Designing a nanobody against a DUF6894 protein from Mycoplana dimorpha

The target is a DUF6894 domain-containing protein from Mycoplana dimorpha, and the sequence used may be just one domain of it. The site combines a helical face, neighboring strands and loops.

Target sequence: MPQYYFAITDNEGSQSPDDAFDLSDDNAAIQQARKTLAEMAVDGLPKDAAHPLAVRVYGPDRDLIAELRLDYSSEIYWSRCKNPPRNPTPGRSR

Starting nanobody (126 residues): EVQLVESGGGLVQPGGSLRLSCAASGRTFSKYNLAWFRQAPGQEREFVAGISSDGEGTLYADSVRGRFTNSRDNSKNTLYLQMNSLRAEDTAVYYCAASTVRAILRLIREKNLQYWGQGTLVTVSS

Backbone model:
Amino acid sequence: MPQYYFAITDNEGSQSPDDAFDLSDDNAAIQQARKTLAEMAVDGLPKDAAHPLAVRVYGPDRDLIAELRLDYSSEIYWSRCKNPPRNPTPGRSR
Amino acid sequence: EVQLVESGGGLVQPGGSLRLSCAASGRTFSKYNLAWFRQAPGQEREFVAGISSDGEGTLYADSVRGRFTNSRDNSKNTLYLQMNSLRAEDTAVYYCAASTVRAILRLIREKNLQYWGQGTLVTVSS
């Protein structure tokens, strides 16, 4: 079976793609990456914009064939809060 | 809720072979994704091999690919690790572990493994 490699990025950082996964084809590898990304998101959103959730898929030749990313951003409108935190700096998405 | 007990560790010469077993007790063995980890003295615990709950998906650390074969027998509630072409750097305590994560790629991080055995020592020495 062809060998695939995955680099996983979560809130604790990135993992090296040093572990091989035997899968039938590129689509199977991408589906595994999708499943992994979705499950990580269920466990928790990224802590900040500097730490997106991502899975990069590398083919048998170690070439990058896909990158799946989940970016999180929020904007908090403190002006509608009765007692907002002092000097809040909420993140913004474009 | 599974309890895991490793066996089969021992002293072996470089180039030799050894087969580890991990016997599970408790309910629902067939629902867990399973992994082998190892820890050499003074090192962090590192991923060795993973296997999906149905036995059809396997994952190996590059350092062991082609030399180690991970397998499971759900009828016997047992996980195996066949280790061939052993090297001195394979000396470690080997742990089996079980996880409720659904994506087997997540087995490579020990934080995603909920149930652990006590470990079995493998020594590769001339």
């Amino acid at each position: 079976m062809p060998q695939y490699y995955f680099a996983i990025t979560d809130n604790e950082g990135s993992q090296s793609p040093d572990d091989a996964f035997d899968l039938s084809d590129d689509n199977a590898a991408i589906q595994q990456a999708r499943k992994t990304l979705a499950e990580m998101a269920v466990d928790g959103l990224p802590k900040d914009a500097a730490h997106p959730l991502a899975v990069r898929v590398y083919g048998p030749d170690r070439d990058l064939i896909a990158e799946l990313r989940l970016d999180y951003s929020s904007e908090i409108y403190w002006s509608r809060c009765k007692n907002p935190p002092r000097n809040p700096t909420p993140g913004r998405s474009r | 809720e599974v309890q895991l007990v490793e066996s089969g560790g021992g002293l072996v010469q470089p180039g030799g072979s050894l087969r580890l077993s991990c016997a599970a007790s408790g309910r629902t063995f067939s629902k867990y994704n399973l992994a082998w980890f190892r820890q050499a003295p003074g090192q962090e615990r590192e991923f060795v091999a993973g296997i999906s709950s149905d036995g059809e998906g396997t994952l190996y650390a590059d350092s062991v690919r082609g030399r180690f074969t991970n397998s499971r027998d759900n009828s016997k509630n047992t996980l195996y690790l066949q280790m061939n072409s052993l090297r001195a750097e394979d000396t470690a305590v080997y742990y089996c572990a079980a996880s409720t994560v659904r994506a087997i790629l997540r087995l490579i991080r020990e934080k995603n493994l909920q149930y652990w055995g006590q470990g079995t020592l493998v020594t590769v020495s001339s």

Numbering is sequential along each chain, with no antibody scheme. The target's helical face runs from Gln32 to Asp43, its strands contribute Phe6, Ile8 and Gln15, and a loop supplies Asp19 to Leu23. The starting binder meets the helix and strands with its third complementarity-determining loop, CDR3, while CDR2 and framework residues lie along the target's loop.

Nothing here is measured: all structures and binding effects are computational predictions. Each variant is built on, and compared with, the current lead, the best design up to that point.

1. Val101→Ala ranks higher than the starting design and becomes the current lead. Both side chains at this CDR3 position only graze the target's Glu39, so local contacts do not explain the gain. Elsewhere, the binder's Thr58 gains a hydrogen bond to Asp22, Arg106 gains one to the Glu39 backbone, and Ile108 reaches Phe21, while Arg65 stops resting against Gln3.

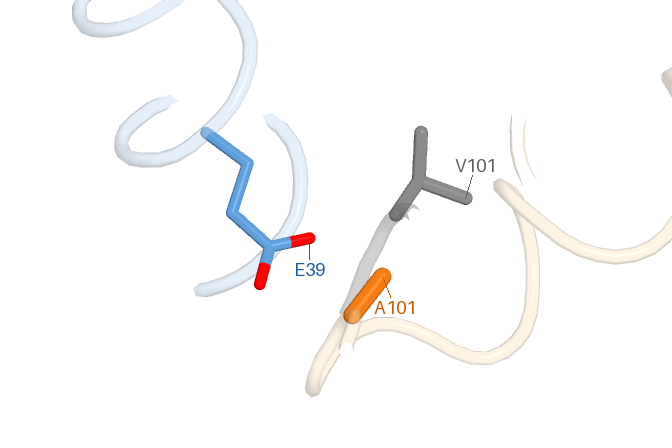
Val101→Ala is shown near Glu39, with the old side chain in gray, the new one in orange and the target in blue. Only one of the repeated predictions is pictured each time, with dashes for its possible hydrogen bonds; a bond that most other predictions lack is treated as absent in the text.

2. Leu105→Gln is predicted to bind far more weakly. The leucine, in CDR3, sits against the target's Phe6, Phe21 and Thr36, whereas the variant cannot be placed reliably on the target. Glutamine is similar in size but ends in a polar amide, which is probably costly to bury among aromatic rings.

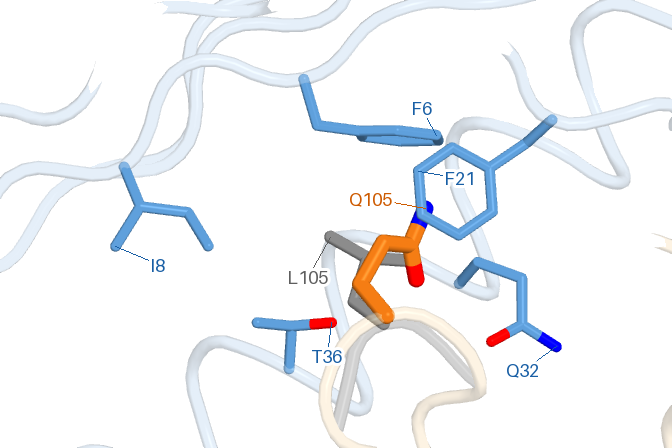
Leu105→Gln is overlaid on the earlier pose, among the target's Phe6, Ile8, Phe21, Gln32 and Thr36.

3. Gly57→Ser ranks much lower. This CDR2 glycine only brushes the target's Asp22 and Leu23, and serine makes no consistent contact. However, the binder's adjacent Thr58 loses its hydrogen bonds to Asp22, and Ile104 loses its backbone bond to Gln32. New contacts from the binder's Arg109 to Asp10 and Gln15 do not compensate. Glycine may allow a backbone shape that holds CDR2 against the target's loop.

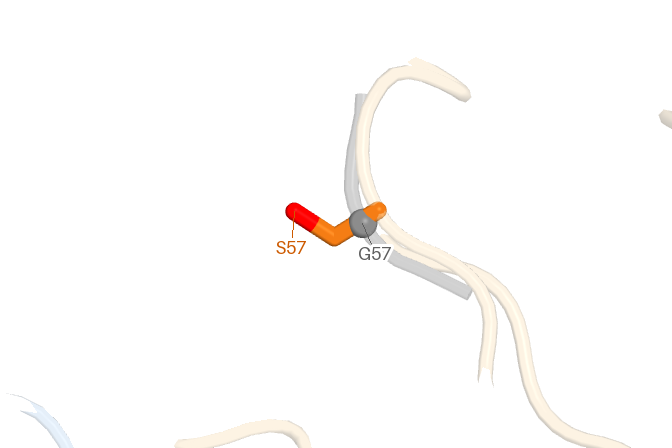
Gly57→Ser is shown with the old binder overlaid on the new pose and no target residue near enough to draw.

4. Ile104→Leu is predicted to be tolerated, with no real gain, so the lead keeps isoleucine. Both CDR3 residues touch the target's Phe21 and hydrogen-bond to Gln32 through their backbone, although leucine gives up the packing against Gln32. The two isomers seem to offer comparable hydrophobic cover for the phenylalanine ring.

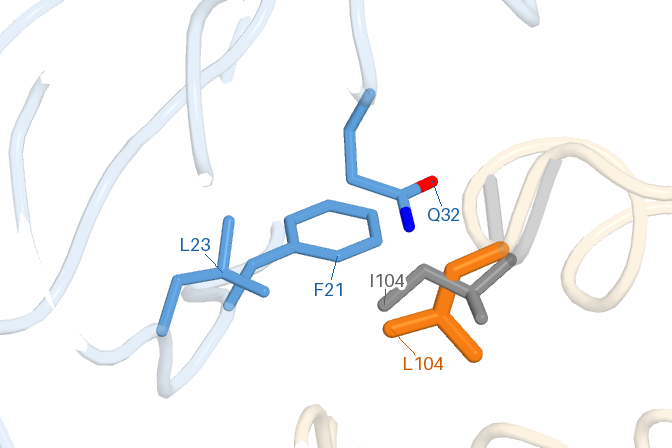
Ile104→Leu is shown beside the target's Phe21, Leu23 and Gln32.

5. Arg106→Trp is a better predicted binder and takes over as lead. The CDR3 arginine lies against the target's Glu39, hydrogen-bonds to its backbone and forms a salt bridge with Asp43. Tryptophan gives up the bridge but spreads across Thr36, Glu39 and Met40, still with a hydrogen bond to Glu39. Covering the helix with a broad ring appears to be worth more here than the charge pair.

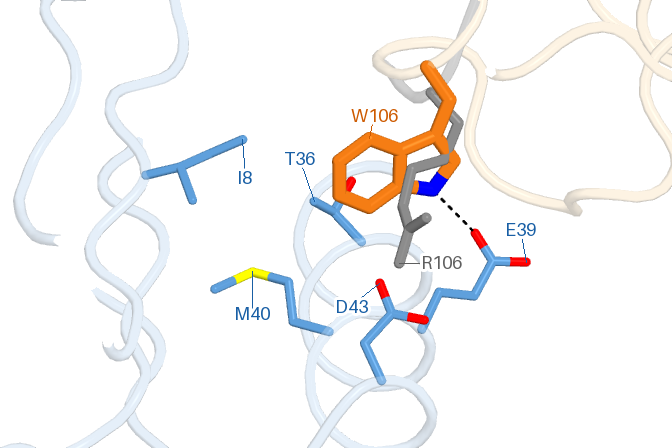
Arg106→Trp is shown with the target's Ile8, Thr36, Glu39, Met40 and Asp43.

6. Gly57→Ile + Arg102→Phe is far less likely to bind, by the model, and is discarded. In the lead, Gly57 skims the target's Asp22 and Leu23, while Arg102 in CDR3 leans on Lys35 and makes a backbone hydrogen bond to Glu39. The variant has no dependable placement. The earlier serine result casts suspicion on position 57, but this pair cannot separate the two mutations.

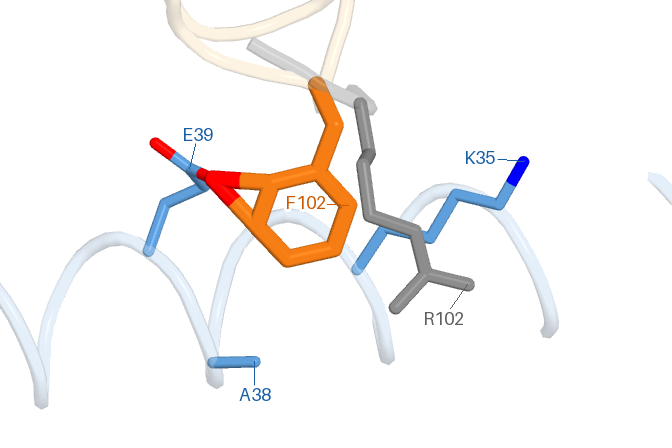
Arg102→Phe is shown near the target's Lys35, Ala38 and Glu39.

7. Leu105→Gln, now alongside Trp106, again ranks far lower. This time there is a modelled pose to inspect: glutamine still touches the target's Phe21 and Thr36 but loses leucine's contact with Phe6. This supports the inference that the patch prefers a largely nonpolar side chain.

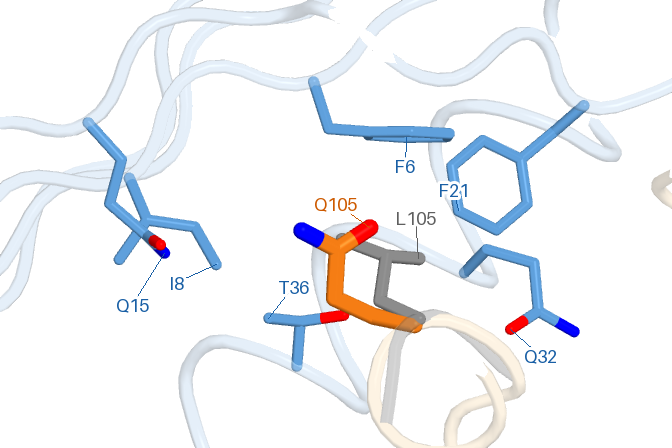
Leu105→Gln is shown among the target's Phe6, Ile8, Gln15, Phe21, Gln32 and Thr36.

8. Ala101→Arg + Ile108→Val is predicted to bind more tightly, and both mutations are carried forward. Where alanine hardly reaches the target, arginine lies along Glu39 and forms a salt bridge with Asp43, the acid that position 106 no longer pairs with. Further along CDR3, valine keeps isoleucine's contact with the target's Asp19. The new charge pair is a plausible explanation, though neither mutation is tested alone.

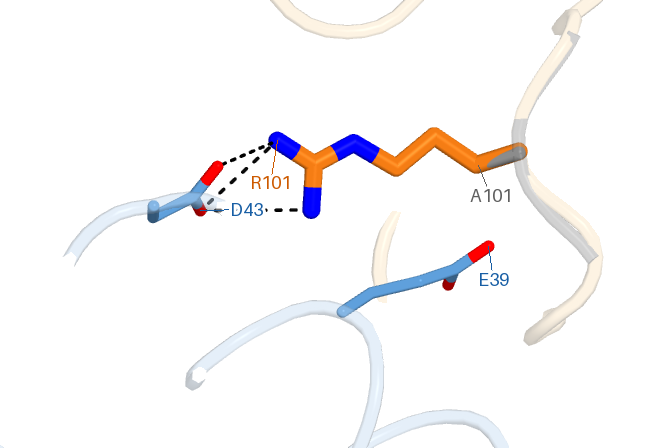
Ala101→Arg is shown beside the target's Glu39 and Asp43.

9. Arg109→Tyr ranks about level with the current lead and is not kept. The CDR3 arginine has only a glancing contact with the target's Gln15, whereas tyrosine hydrogen-bonds to it. The binder's Phe47 also gains contact with Asp19, and Trp106 with Ile8. These additions bring no clear benefit, perhaps because a hydrogen bond at the interface's edge merely replaces one to water.

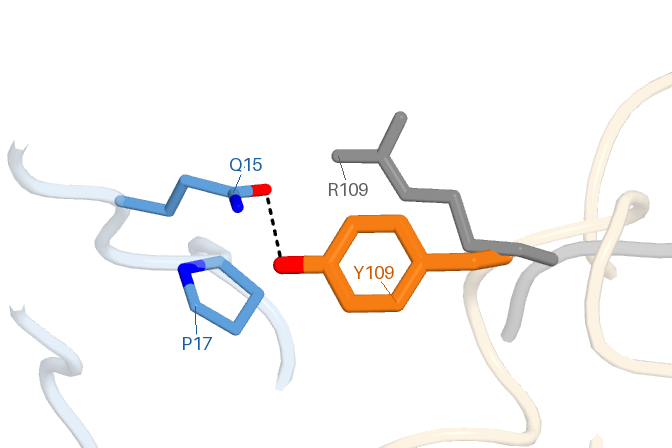
Arg109→Tyr is shown near the target's Gln15 and Pro17.

10. Gly57→Ile on its own is predicted to be severely damaging. Isoleucine makes real contact with the target's Leu23, which glycine only skirts, but the binder's framework Arg65 loses its hydrogen bond to the Ala20 backbone. Since a small polar residue and a larger hydrophobic one both fare badly, the likely requirement is glycine's flexibility or its lack of a side chain.

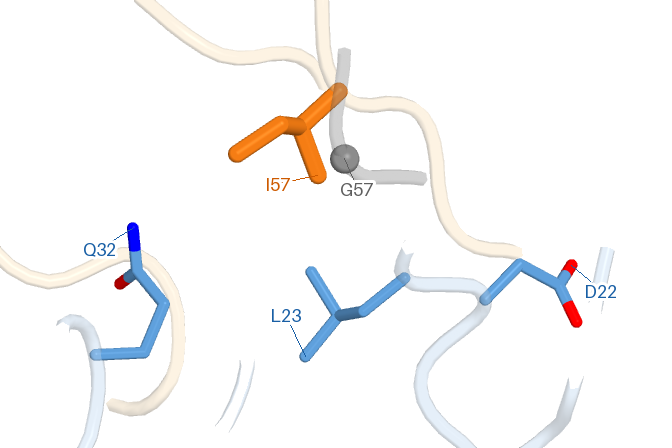
Gly57→Ile is shown with the target's Asp22, Leu23 and Gln32.

11. Leu59→Ile + Leu105→Tyr is predicted to be advantageous, and the pair enters the lead. In CDR2, isoleucine rests on the target's Phe21 as leucine does. At 105, tyrosine keeps Phe6 and Thr36 and trades Phe21 for Ile8. Unlike glutamine, it offers a broad aromatic face, which plausibly suits the hydrophobic strand residues. The credit cannot be assigned to either mutation alone.

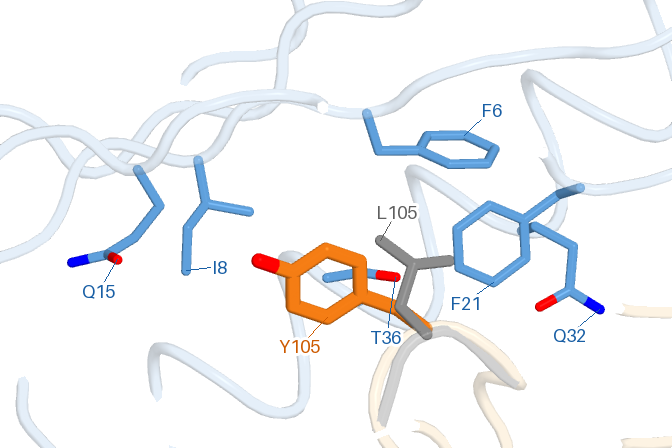
Leu105→Tyr is shown among the target's Phe6, Ile8, Gln15, Phe21, Gln32 and Thr36.

12. Arg101→Lys + Ala103→Leu is a much poorer predicted binder. Lysine keeps the salt bridge to the target's Asp43 but loses arginine's hydrogen bond to the Glu39 backbone. Ala103, in CDR3, nestles against Lys35 and Thr36 and bonds to Glu39 through its backbone; leucine instead meets Phe21 as the binder shifts. The binder's Asp54 picks up Gln32 and Lys35, and Ile59 picks up Asp19, but Ile104 loses its bond to Gln32, Tyr105 leaves Phe6 and Trp106 leaves Thr36. Leucine may be too bulky to sit against the helix, although lysine could share the blame.

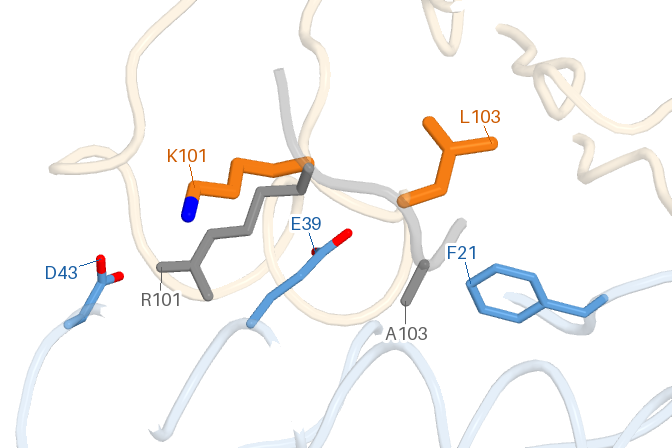
Arg101→Lys + Ala103→Leu is shown with the target's Phe21, Glu39 and Asp43, the old binder overlaid on the new pose.

13. Gly57→Pro + Ile104→Val ranks far below the lead. The model finds no trustworthy arrangement, so the fate of Ile104's contacts with the target's Phe21 and Gln32 is unknown. Proline's rigid ring could distort CDR2 where glycine passes the target's Asp22 and Leu23. Given the other results at 57, this variant says little about valine at 104.

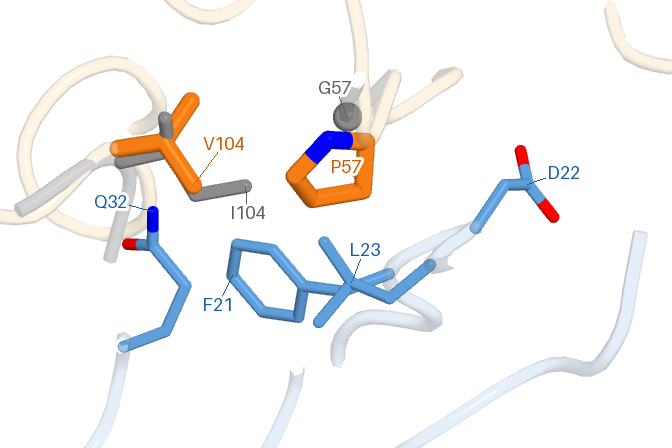
Gly57→Pro + Ile104→Val is overlaid on the earlier pose near the target's Phe21, Asp22, Leu23 and Gln32.

14. Gly57→Lys + Tyr105→Pro is predicted to bind much more weakly. Lysine reaches the target's Leu23 and Gln32, while proline touches Phe6 and Phe21 but gives up tyrosine's contacts with Ile8 and Thr36. The binder's Phe47 and Arg109 also gain contacts, with Asp19 and Gln15 respectively. Losing either the glycine or the large ring could account for the drop.

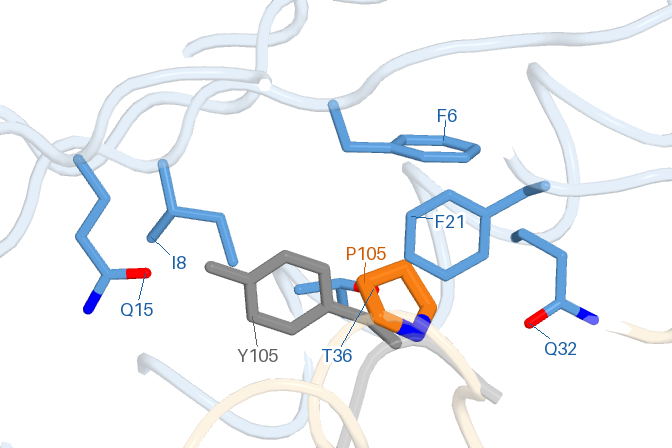
Tyr105→Pro is shown among the target's Phe6, Ile8, Gln15, Phe21, Gln32 and Thr36.

15. Ile104→Lys is much less likely to bind, by the model, and yields no credible pose. Isoleucine fits against the target's Phe21 and Gln32, and lysine would bring a charge into that spot. Together with the tolerated leucine, this suggests that the position needs hydrophobic character more than one exact shape.

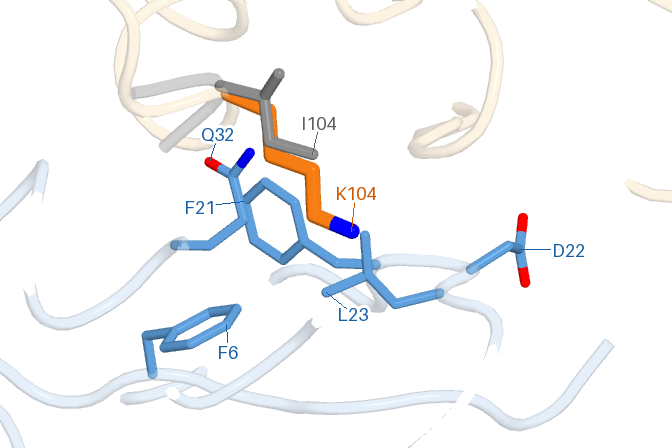
Ile104→Lys is overlaid on the earlier pose beside the target's Phe6, Phe21, Asp22, Leu23 and Gln32.

16. Ala103→Val ranks much lower. Valine still touches the target's Lys35 and Thr36, but the backbone hydrogen bond to Glu39 disappears, and the binder's neighboring Ile104 loses its hold on Gln32. Gains elsewhere, including a salt bridge from the binder's Arg101 to Glu39, do not make up for it. Even modest extra bulk seems to disturb how CDR3 sits on the helix, consistent with the leucine variant.

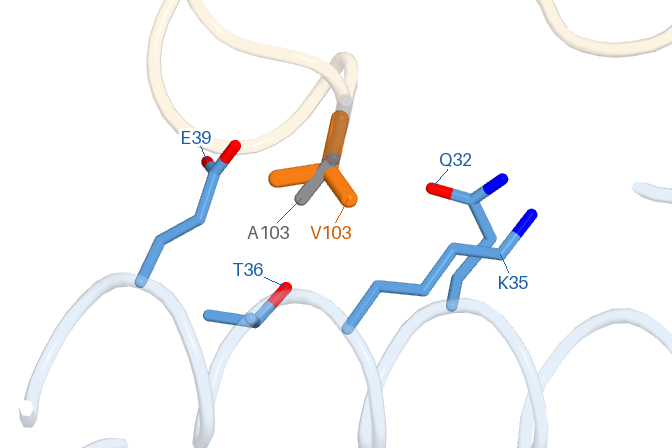
Ala103→Val is shown against the target's Gln32, Lys35, Thr36 and Glu39.

The best design overall is the lead from variant 11, carrying Leu59→Ile + Val101→Arg + Leu105→Tyr + Arg106→Trp + Ile108→Val. It ranks far higher than the start, and its interface is predicted with confidence.

Final nanobody: EVQLVESGGGLVQPGGSLRLSCAASGRTFSKYNLAWFRQAPGQEREFVAGISSDGEGTIYADSVRGRFTNSRDNSKNTLYLQMNSLRAEDTAVYYCAASTRRAIYWLVREKNLQYWGQGTLVTVSS

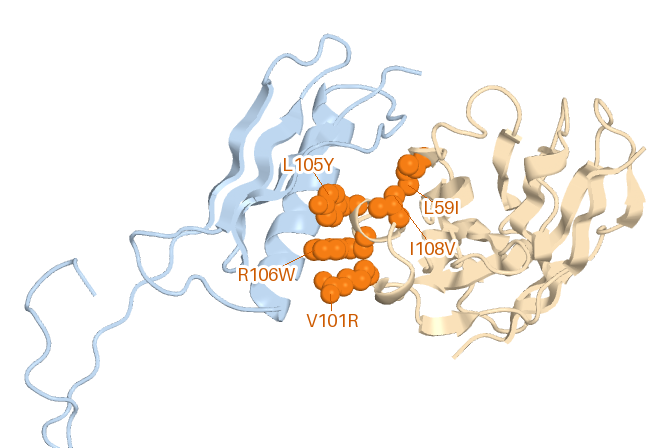
The final complex is shown with the target in pale blue, the binder in pale orange and side chains that differ from the start as orange spheres.

The predictions favor a binder whose CDR3 lies close against the target's helix and covers the hydrophobic patch beside it. That means alanine at 103 against Lys35 and Thr36, isoleucine or leucine at 104 on Phe21, and a large, mostly nonpolar residue at 105, here tyrosine over Phe6 and Ile8. Tryptophan is favored at 106 across Thr36, Glu39 and Met40, and arginine at 101 appears to suit the acidic Glu39 and Asp43.

Along the target's loop, the favored arrangement keeps the binder's Gly57, with Thr58 and Arg65 holding Asp22, Ile59 on Phe21 and Val108 on Asp19. Position 109 accepts arginine or tyrosine about equally. The predictions argue against replacing Gly57, enlarging Ala103, or putting lysine at 104 or glutamine at 105.